# Substitutions in a nanobody designed against E. coli alpha-galactosidase

The target is alpha-galactosidase from Escherichia coli: MMSAPKITFIGAGSTIFVKNILGDVFHREALKTAHIALMDIDPTRLEESHIVVRKLMDSAGASGKITCHTQQKEALQDADFVVVAFSDWRL

The starting nanobody, numbered sequentially along the chain like the target, is: QVQLQESGGGLVQPGGSLRLSCAASGLTSGKYSTSWYRQAPGKERELVATTRPLKGITQYADSVKGRFTISRDNAKNTVSLQMNSLKPEDTAVYYCNLFLFTTTTAEEYWGQGTQVTVSS

Predicted starting complex, target first:
């Protein structure tokens, strides 16, 4: 049994960007078990992003876990894919 | 390990009230967002109420505004959902969801759910 992929979003406080990318990701059945790691330096924005991503995953039938991170190193650990939001490129 | 236990569900007549509780064990320290979700048969799970302690606000689904109140007792590590003026469409399994921030990381925890049935 293959382990679930880890997809890390840098600048995840950009919730529209995260939502659009995850909508495309979950068209692929193999990615519906993915661990979604959300990284942003602002934990208040991560509270919002968690709600948005939870809703999206429930609607797509995705079963992976959601984690949030304010430190990039933790978010990137063991990531299989990394997505960076341009609006947060100052990171 | 953090564990969540819901209680307070049951059968109630339309117009009645119930108070759901979610007891958290295994919490150390940290701030956390708490939410209630519900899932009716054949429907996708929906958010009912959530706290956003870092923003200092609470939010409710439009279908329950004015009827439901989320509250929290930090001393007892419990979250409650007061449900008034219950309607048959509120029938669902209600889930407690906790999103616990440690210093740098947050992780999602779920309870097992409690059934609420609104019926004559």
């Amino acid at each position: 049994m293959m382990s679930a992929p880890k997809i890390t979003f840098i600048g995840a406080g950009s919730t529209i960007f995260v939502k659009n990318i995850l909508g495309d990701v979950f068209h692929r059945e193999a990615l519906k078990t993915a661990h979604i790691a959300l990284m942003d330096i602002d934990p208040t924005r991560l509270e919002e992003s968690h709600i948005v991503v939870r809703k999206l995953m429930d609607s797509a039938g995705a079963s992976g876990k959601i984690t949030c991170h304010t430190q990039q190193k933790e978010a990137l650990q063991d990531a299989d894919f990394v997505v960076v939001a341009f609006s947060d490129w100052r990171l | 390990q953090v564990q969540l236990q819901e209680s307070g569900g049951g059968l109630v007549q339309p117009g009645g009230s119930l108070r759901l509780s979610c007891a958290a064990s295994g919490l150390t320290s940290g701030k956390y967002s708490t939410s209630w979700y519900r899932q009716a048969p054949g429907k996708e799970r929906e958010l009912v109420a959530t706290t956003r302690p870092l923003k200092g606000i609470t939010q409710y689904a439009d279908s329950v505004k004015g009827r439901f109140t989320i509250s929290r007792d930090n001393a007892k590590n419990t979250v409650s959902l007061q449900m008034n003026s219950l309607k048959p469409e509120d029938t669902a399994v209600y889930y407690c969801n906790l999103f616990l921030f440690t210093t740098t990381t947050a992780e999602e925890y779920w309870g097992q759910g409690t059934q609420v049935t609104v019926s004559s």

Every structure and binding outcome here is computed, and nothing has been measured.

## F to L at position 101

Changing F to L at position 101, in CDR3, makes the predicted binding much worse than that of the starting design, which remains the incumbent. The binder's F101 rests against target E47, while the leucine variant cannot be placed reliably on the target. Leucine is still hydrophobic, so the likely loss is the ring's reach and flat face, which can cover the aliphatic part of a glutamate.

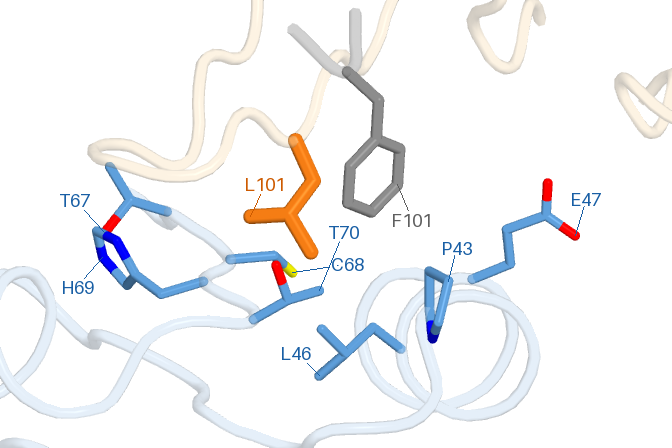
F to L at position 101, overlaid on the earlier pose near target P43, L46 and E47, with the old side chain gray, the new one orange and target residues blue. Dashes in these pictures mark polar contacts in a single prediction; the text goes by what most predictions agree on, which may be fewer bonds.

## K to N at position 55

With K to N at position 55, in CDR2, predicted binding is comparable to the incumbent's, and K55 stays. The lysine lies against target T44 and forms a salt bridge with target E48. Asparagine gives up that bridge but still touches T44, and it hydrogen bonds to the T44 backbone and to target E47. The new bonds may offset the loss, or the bridge may be worth little.

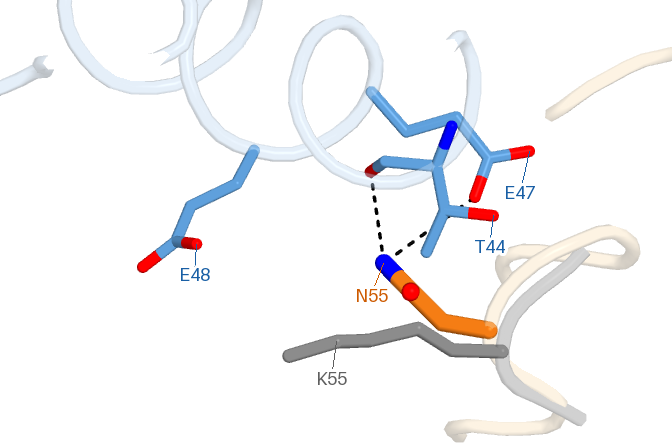
K to N at position 55, with target T44, E47 and E48.

## E to T at position 108

E to T at position 108, in CDR3, yields a far looser binder in the prediction and is dropped. The binder's E108 hydrogen bonds to target H50 and forms a salt bridge with target R54, neighbours on one helix face. With threonine, no dependable pose emerges. Threonine can hydrogen bond, but it is short and neutral, so it probably cannot serve both partners as the carboxylate does.

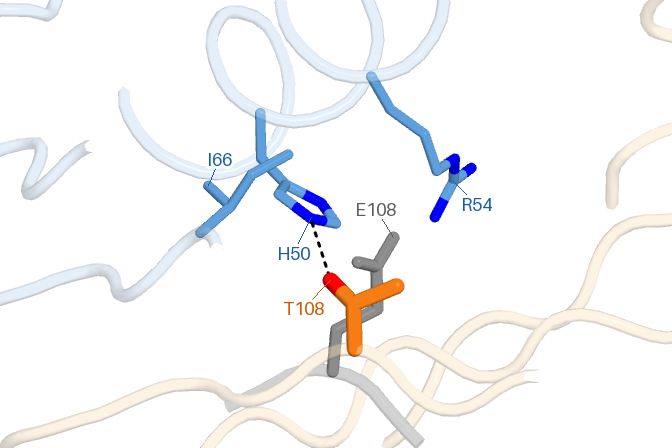
E to T at position 108, with target H50, R54 and I66.

## E to L at position 107

The variant with E to L at position 107 is likely looser than the incumbent, so the glutamate stays. This CDR3 residue only grazes target I66 and T67, yet its replacement leaves the binding mode uncertain. Such light contact does not explain the result, though an effect on the loop's shape is possible.

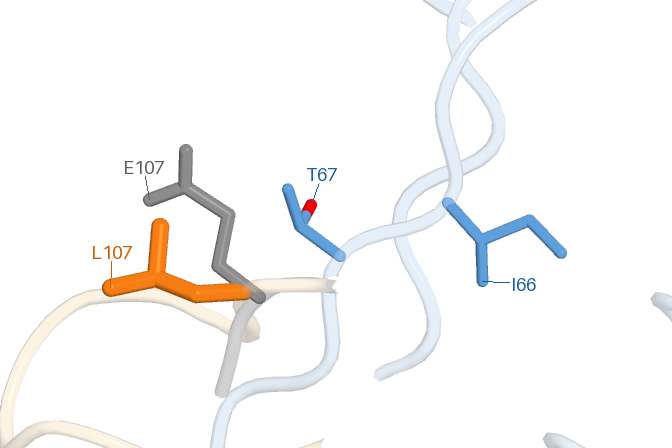
E to L at position 107, overlaid on the earlier pose beside target I66 and T67.

## F to W at position 99

Changing F to W at position 99, in CDR3, makes the modelled binding much worse, and the incumbent stands. The binder's F99 fits against target H50 and C68, where a helix meets a strand. The tryptophan variant has no trustworthy pose, which suggests that the larger indole does not fit this space.

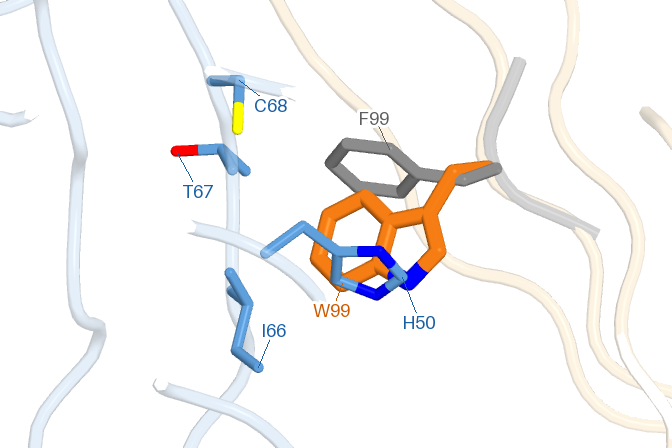
F to W at position 99, overlaid on the earlier pose near target H50, I66, T67 and C68.

## K to Y at position 55 and T to W at position 105

With K to Y at position 55 and T to W at position 105, the variant is a far weaker predicted binder, and neither is kept. The pair removes the K55 salt bridge to target E48 and the hydrogen bond from T105, in CDR3, to target E74. No reliable complex is found. Both sites go from polar side chains to bulky rings, and either could be responsible.

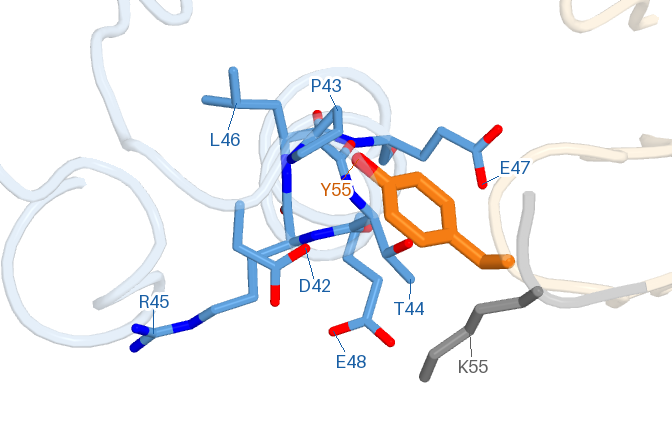
K to Y at position 55, overlaid on the earlier pose near target T44, E47 and E48.

## K to V at position 55 and E to Y at position 108

K to V at position 55 together with E to Y at position 108 yields much looser computed binding, so both are discarded. Neither new residue can form the old salt bridges, to target E48 and R54 respectively, and the pose becomes uncertain. Losing E108 is a plausible cause given the threonine result, but the valine's share is unknown.

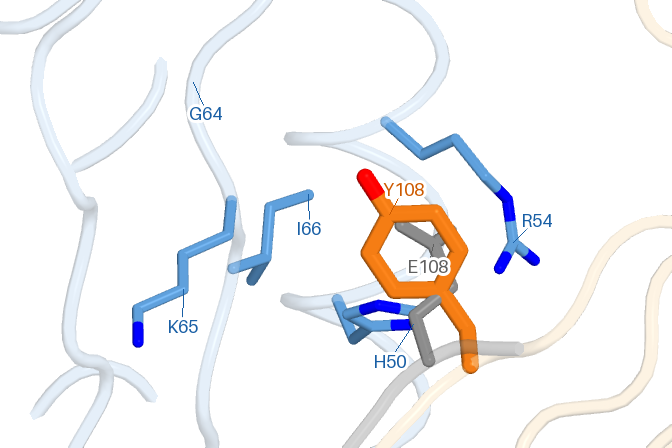
E to Y at position 108, with target H50, R54 and I66.

## L to Y at position 54 and F to L at position 99

The variant with L to Y at position 54 and F to L at position 99 is likely tighter and becomes the incumbent. In CDR2, the binder's L54 touches target P43 and E47 and makes a backbone hydrogen bond to E47. Tyrosine lacks that bond in this model but extends the packing to target T44. L99 keeps the phenylalanine's contacts with target H50 and C68. Elsewhere, binder T105 gains a hydrogen bond to target H69, and binder R52 stops packing against target E48.

A broad ring suits the proline and threonine at the start of this helix, and leucine may sit more easily between H50 and C68. The credit cannot be divided between the two substitutions.

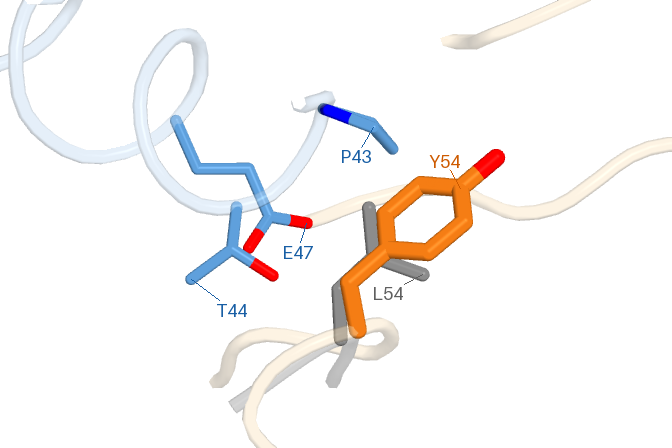
L to Y at position 54, with target P43, T44 and E47.

## Y to E at position 54

Changing Y to E at position 54 makes the predicted binding worse, and Y54 stays. The tyrosine covers target P43, T44 and E47, whereas glutamate keeps no lasting contact. Binder K55 also loses target T44 and E48, and binder F101 loses target L46, while binder R52 gains packing and a salt bridge with target E47. The likely problem is that a negative charge replaces a packing surface beside the already acidic E47 and E48.

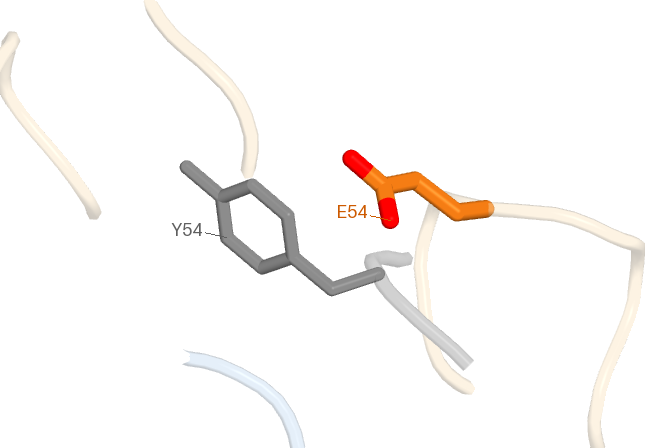
Y to E at position 54, with the old binder overlaid on the new pose and no target residue near enough to draw.

## T to S at position 104

With T to S at position 104, in CDR3, predicted binding is comparable, and the incumbent keeps its threonine. Serine preserves the backbone-to-backbone hydrogen bond with target T70, the packing against target Q71 and the hydrogen bond to target E74, although a further backbone bond to T70 disappears. The shared backbone and hydroxyl seem to do the work, with little help from the methyl group.

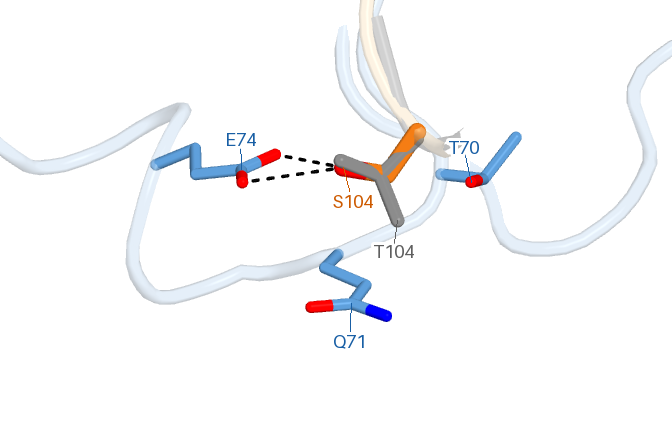
T to S at position 104, with target T70, Q71 and E74.

## L to W at position 99 and E to V at position 108

L to W at position 99 combined with E to V at position 108 yields a far looser binder in the model and is set aside. In the incumbent, both residues contact target H50, with L99 also touching target C68 and E108 pairing with target R54. The variant has no convincing pose. Tryptophan at 99 and removal of the carboxylate at 108 have each been damaging alone, so either might suffice.

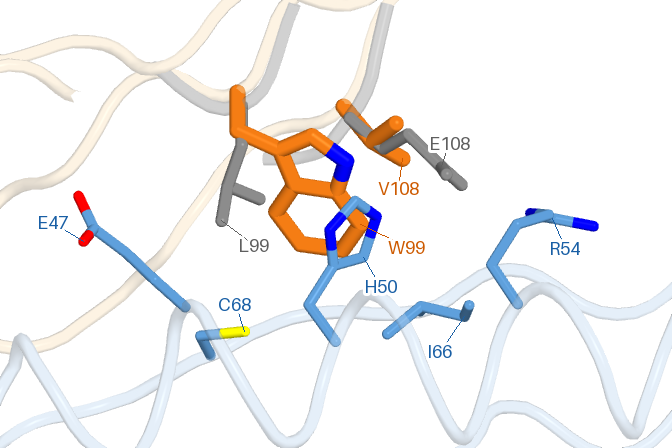
L to W at position 99 and E to V at position 108, overlaid on the earlier pose near target H50, R54, I66 and C68.

## R to W at position 52

The variant with R to W at position 52, in CDR2, is likely much looser, so arginine stays. The binder's R52 forms a salt bridge with target E48, and with tryptophan the complex cannot be modelled with confidence. A flexible cation suits this acidic stretch of helix. Lost charge, rigid bulk or both could account for the drop.

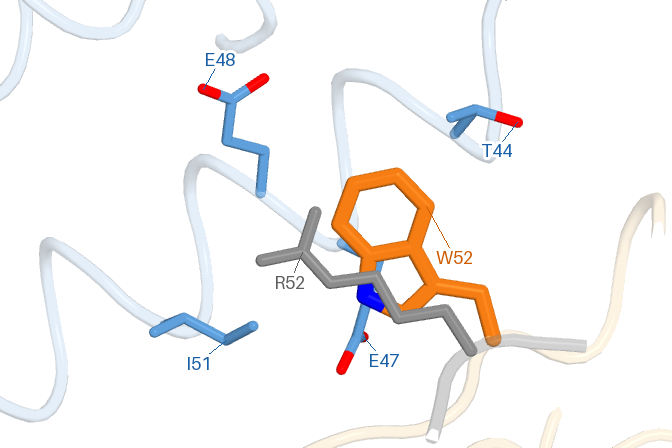
R to W at position 52, with target T44, E47, E48 and I51.

## K to L at position 55

Changing K to L at position 55 makes the predicted binding better, and this variant becomes the incumbent. Leucine gives up the salt bridge to target E48 and only brushes target T44 and E47. Binder R52 regains its packing against E48, while binder S33 loses a hydrogen bond to E47.

These contacts do not readily explain the gain. Together with the neutral asparagine result, however, they suggest that the lysine's charge is dispensable. Exposed salt bridges often contribute little because water competes for both partners.

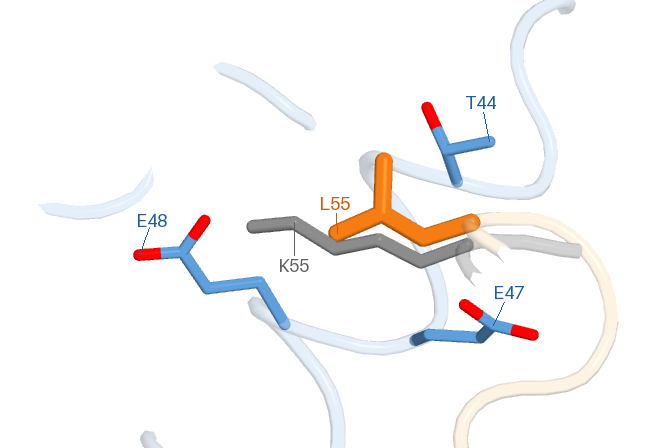
K to L at position 55, with target T44, E47 and E48.

## N to I at position 97 and E to R at position 108

With N to I at position 97 and E to R at position 108, the variant is a far weaker predicted binder and is not kept. N97, in CDR3, has only marginal contact with target H50, while E108 bonds to both H50 and target R54. No reliable pose remains. Arginine at 108 would face another positive charge at R54, a reasonable explanation, though the isoleucine's effect is not isolated.

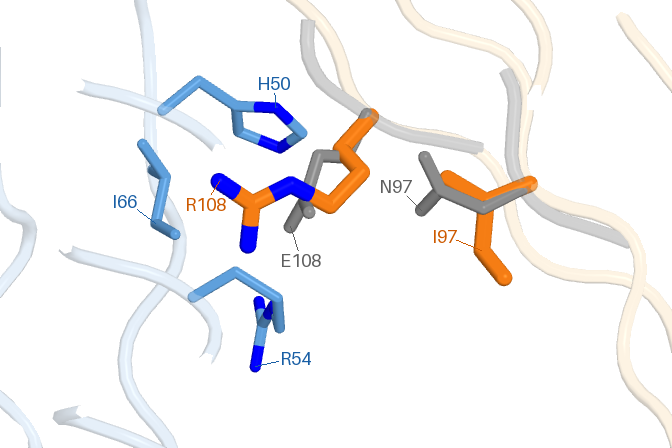
N to I at position 97 and E to R at position 108, overlaid on the earlier pose near target H50, R54 and I66.

## P to V at position 53 and I to T at position 57

P to V at position 53 together with I to T at position 57 yields tighter predicted binding, and both CDR2 substitutions enter the incumbent. P53 hardly reaches target E47, whereas V53 makes a backbone hydrogen bond to it. Position 57 has no consistent target contact with either residue. Binder S33 recovers its hydrogen bond to E47, and binder T50 now leans on target I51.

Proline has no backbone NH, so valine supplies a donor that can face the E47 carboxylate. That is an attractive explanation, but an indirect contribution from T57 cannot be excluded.

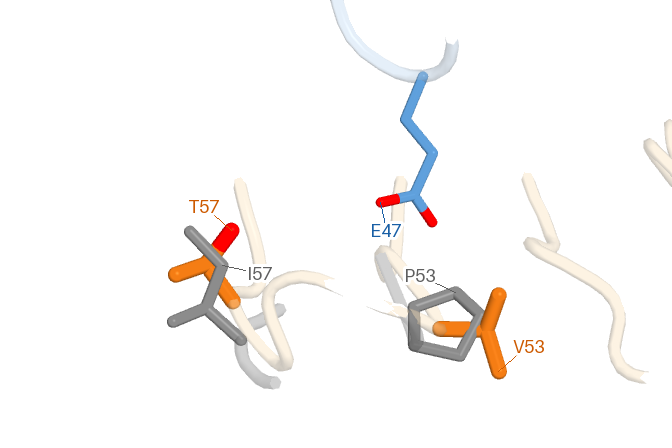
P to V at position 53 and I to T at position 57, with target E47.

## L to H at position 99

The variant with L to H at position 99 is likely much looser, and leucine stays. Histidine keeps the packing against target H50 and C68 and even adds a hydrogen bond to H50, while binder T50 loses contact with target I51. One reading is that shielding a polar ring from water costs more than the new bond returns. With the tryptophan result, this points to a site that prefers a nonpolar residue of moderate size.

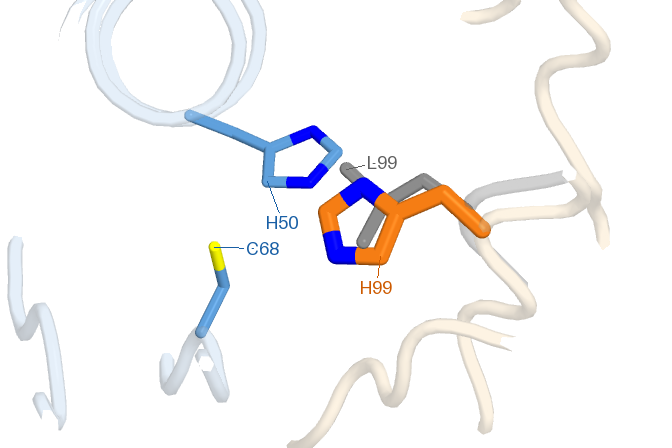
L to H at position 99, with target H50 and C68.

## Y to P at position 54 and T to P at position 105

Changing Y to P at position 54 and T to P at position 105 makes the computed binding much worse, so neither is retained. In the incumbent, Y54 covers target P43, T44 and E47 and makes a backbone hydrogen bond to E47, while T105 touches and hydrogen bonds to target H69. The variant's pose is unresolved. Proline removes those side chains and their backbone donors and constrains each loop, so either substitution could be disruptive.

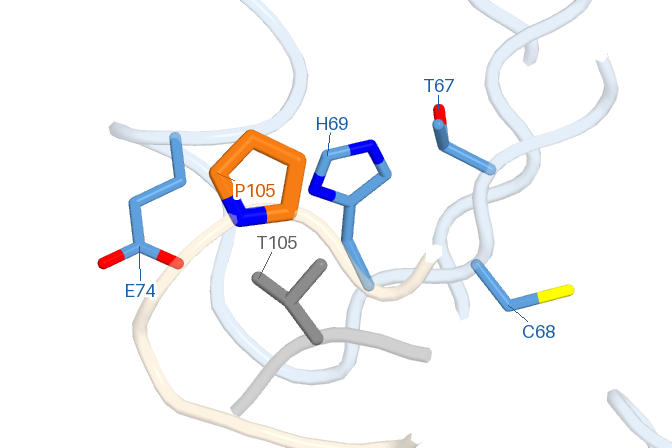
T to P at position 105, with target T67, C68, H69 and E74.

## T to G at position 103

With T to G at position 103, in CDR3, the variant is a stronger predicted binder and takes over as incumbent. The threonine just skims target T70, and glycine has no persistent target contact, so direct interactions do not explain the gain. Glycine may let the loop turn more easily into the segment that pairs with the target's backbone.

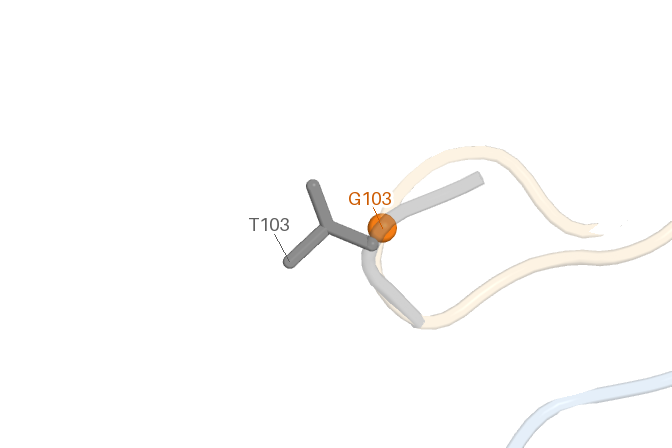
T to G at position 103, with no target residue near enough to draw.

## E to L at position 108

E to L at position 108 yields far looser predicted binding and is dropped. The glutamate packs against target H50 and I66, hydrogen bonds to H50 and forms a salt bridge with target R54. Leucine could offer packing but neither polar interaction, and no credible pose is found. As with threonine, the missing carboxylate is the likely cause.

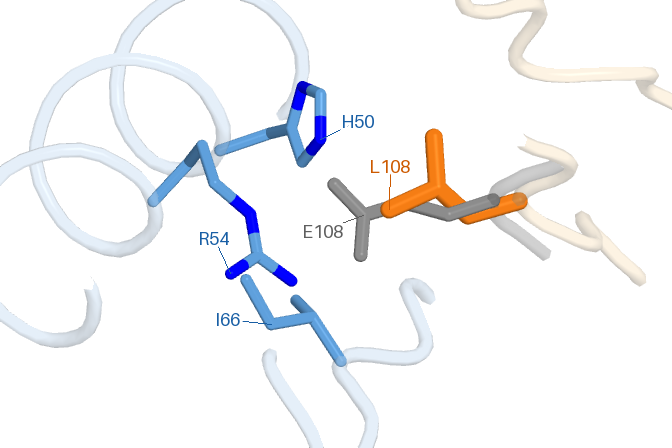
E to L at position 108, overlaid on the earlier pose near target H50, R54 and I66.

## The resulting design and what the target wants

The best design carries P to V at position 53, L to Y at 54, K to L at 55, I to T at 57, F to L at 99 and T to G at 103. It is predicted to bind far better than the starting nanobody, with a confidently modelled interface.

Its sequence is: QVQLQESGGGLVQPGGSLRLSCAASGLTSGKYSTSWYRQAPGKERELVATTRVYLGTTQYADSVKGRFTISRDNAKNTVSLQMNSLKPEDTAVYYCNLLLFTGTTAEEYWGQGTQVTVSS

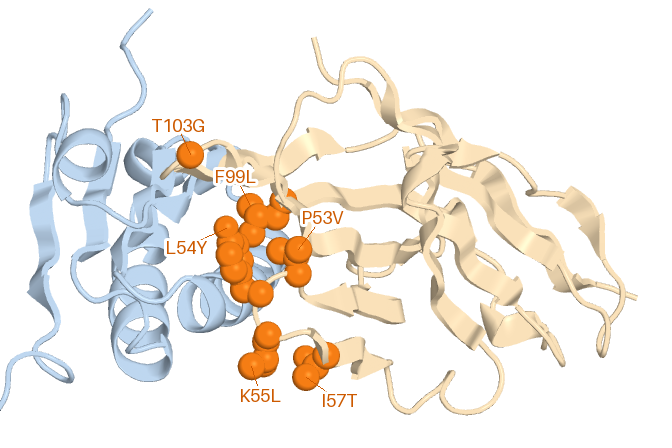
The whole final complex, with the target pale blue, the binder pale orange and the side chains that differ from the start as orange spheres.

Around target H50 and R54, the predictions favor a glutamate at binder position 108, since every variant that replaces it fares much worse. They also favor a moderately sized nonpolar residue at 99, against target H50 and C68. Framework residues complete this area, though none was varied: binder Y37 and W110 pack against target R54, and binder E44 and R45 reach target S59 and D58 respectively.

Around target P43, T44 and E47, the predictions favor aromatic packing from binder Y54 and F101. Target E47 also takes hydrogen bonds from binder S33 and the backbone of binder residues 53 to 55. Leucine does better than lysine at 55. Arginine does better than tryptophan at 52, although in the final model it packs against E47 and no longer bridges to target E48.

Along the target's strand and the following loop, binder A106 and T104 pair backbone to backbone with target C68 and T70. The favored pattern is a small hydroxyl residue at 104 for target E74, threonine at 105 for target H69, and glycine just before them at 103.

The predictions argue against losing the carboxylate at 108, and against tryptophan or histidine at 99, tryptophan at 52, glutamate at 54, and leucine at 101 or 107. Prolines at 54 and 105 and bulky rings at 55 and 105 are also suspect, although they were tried only in pairs.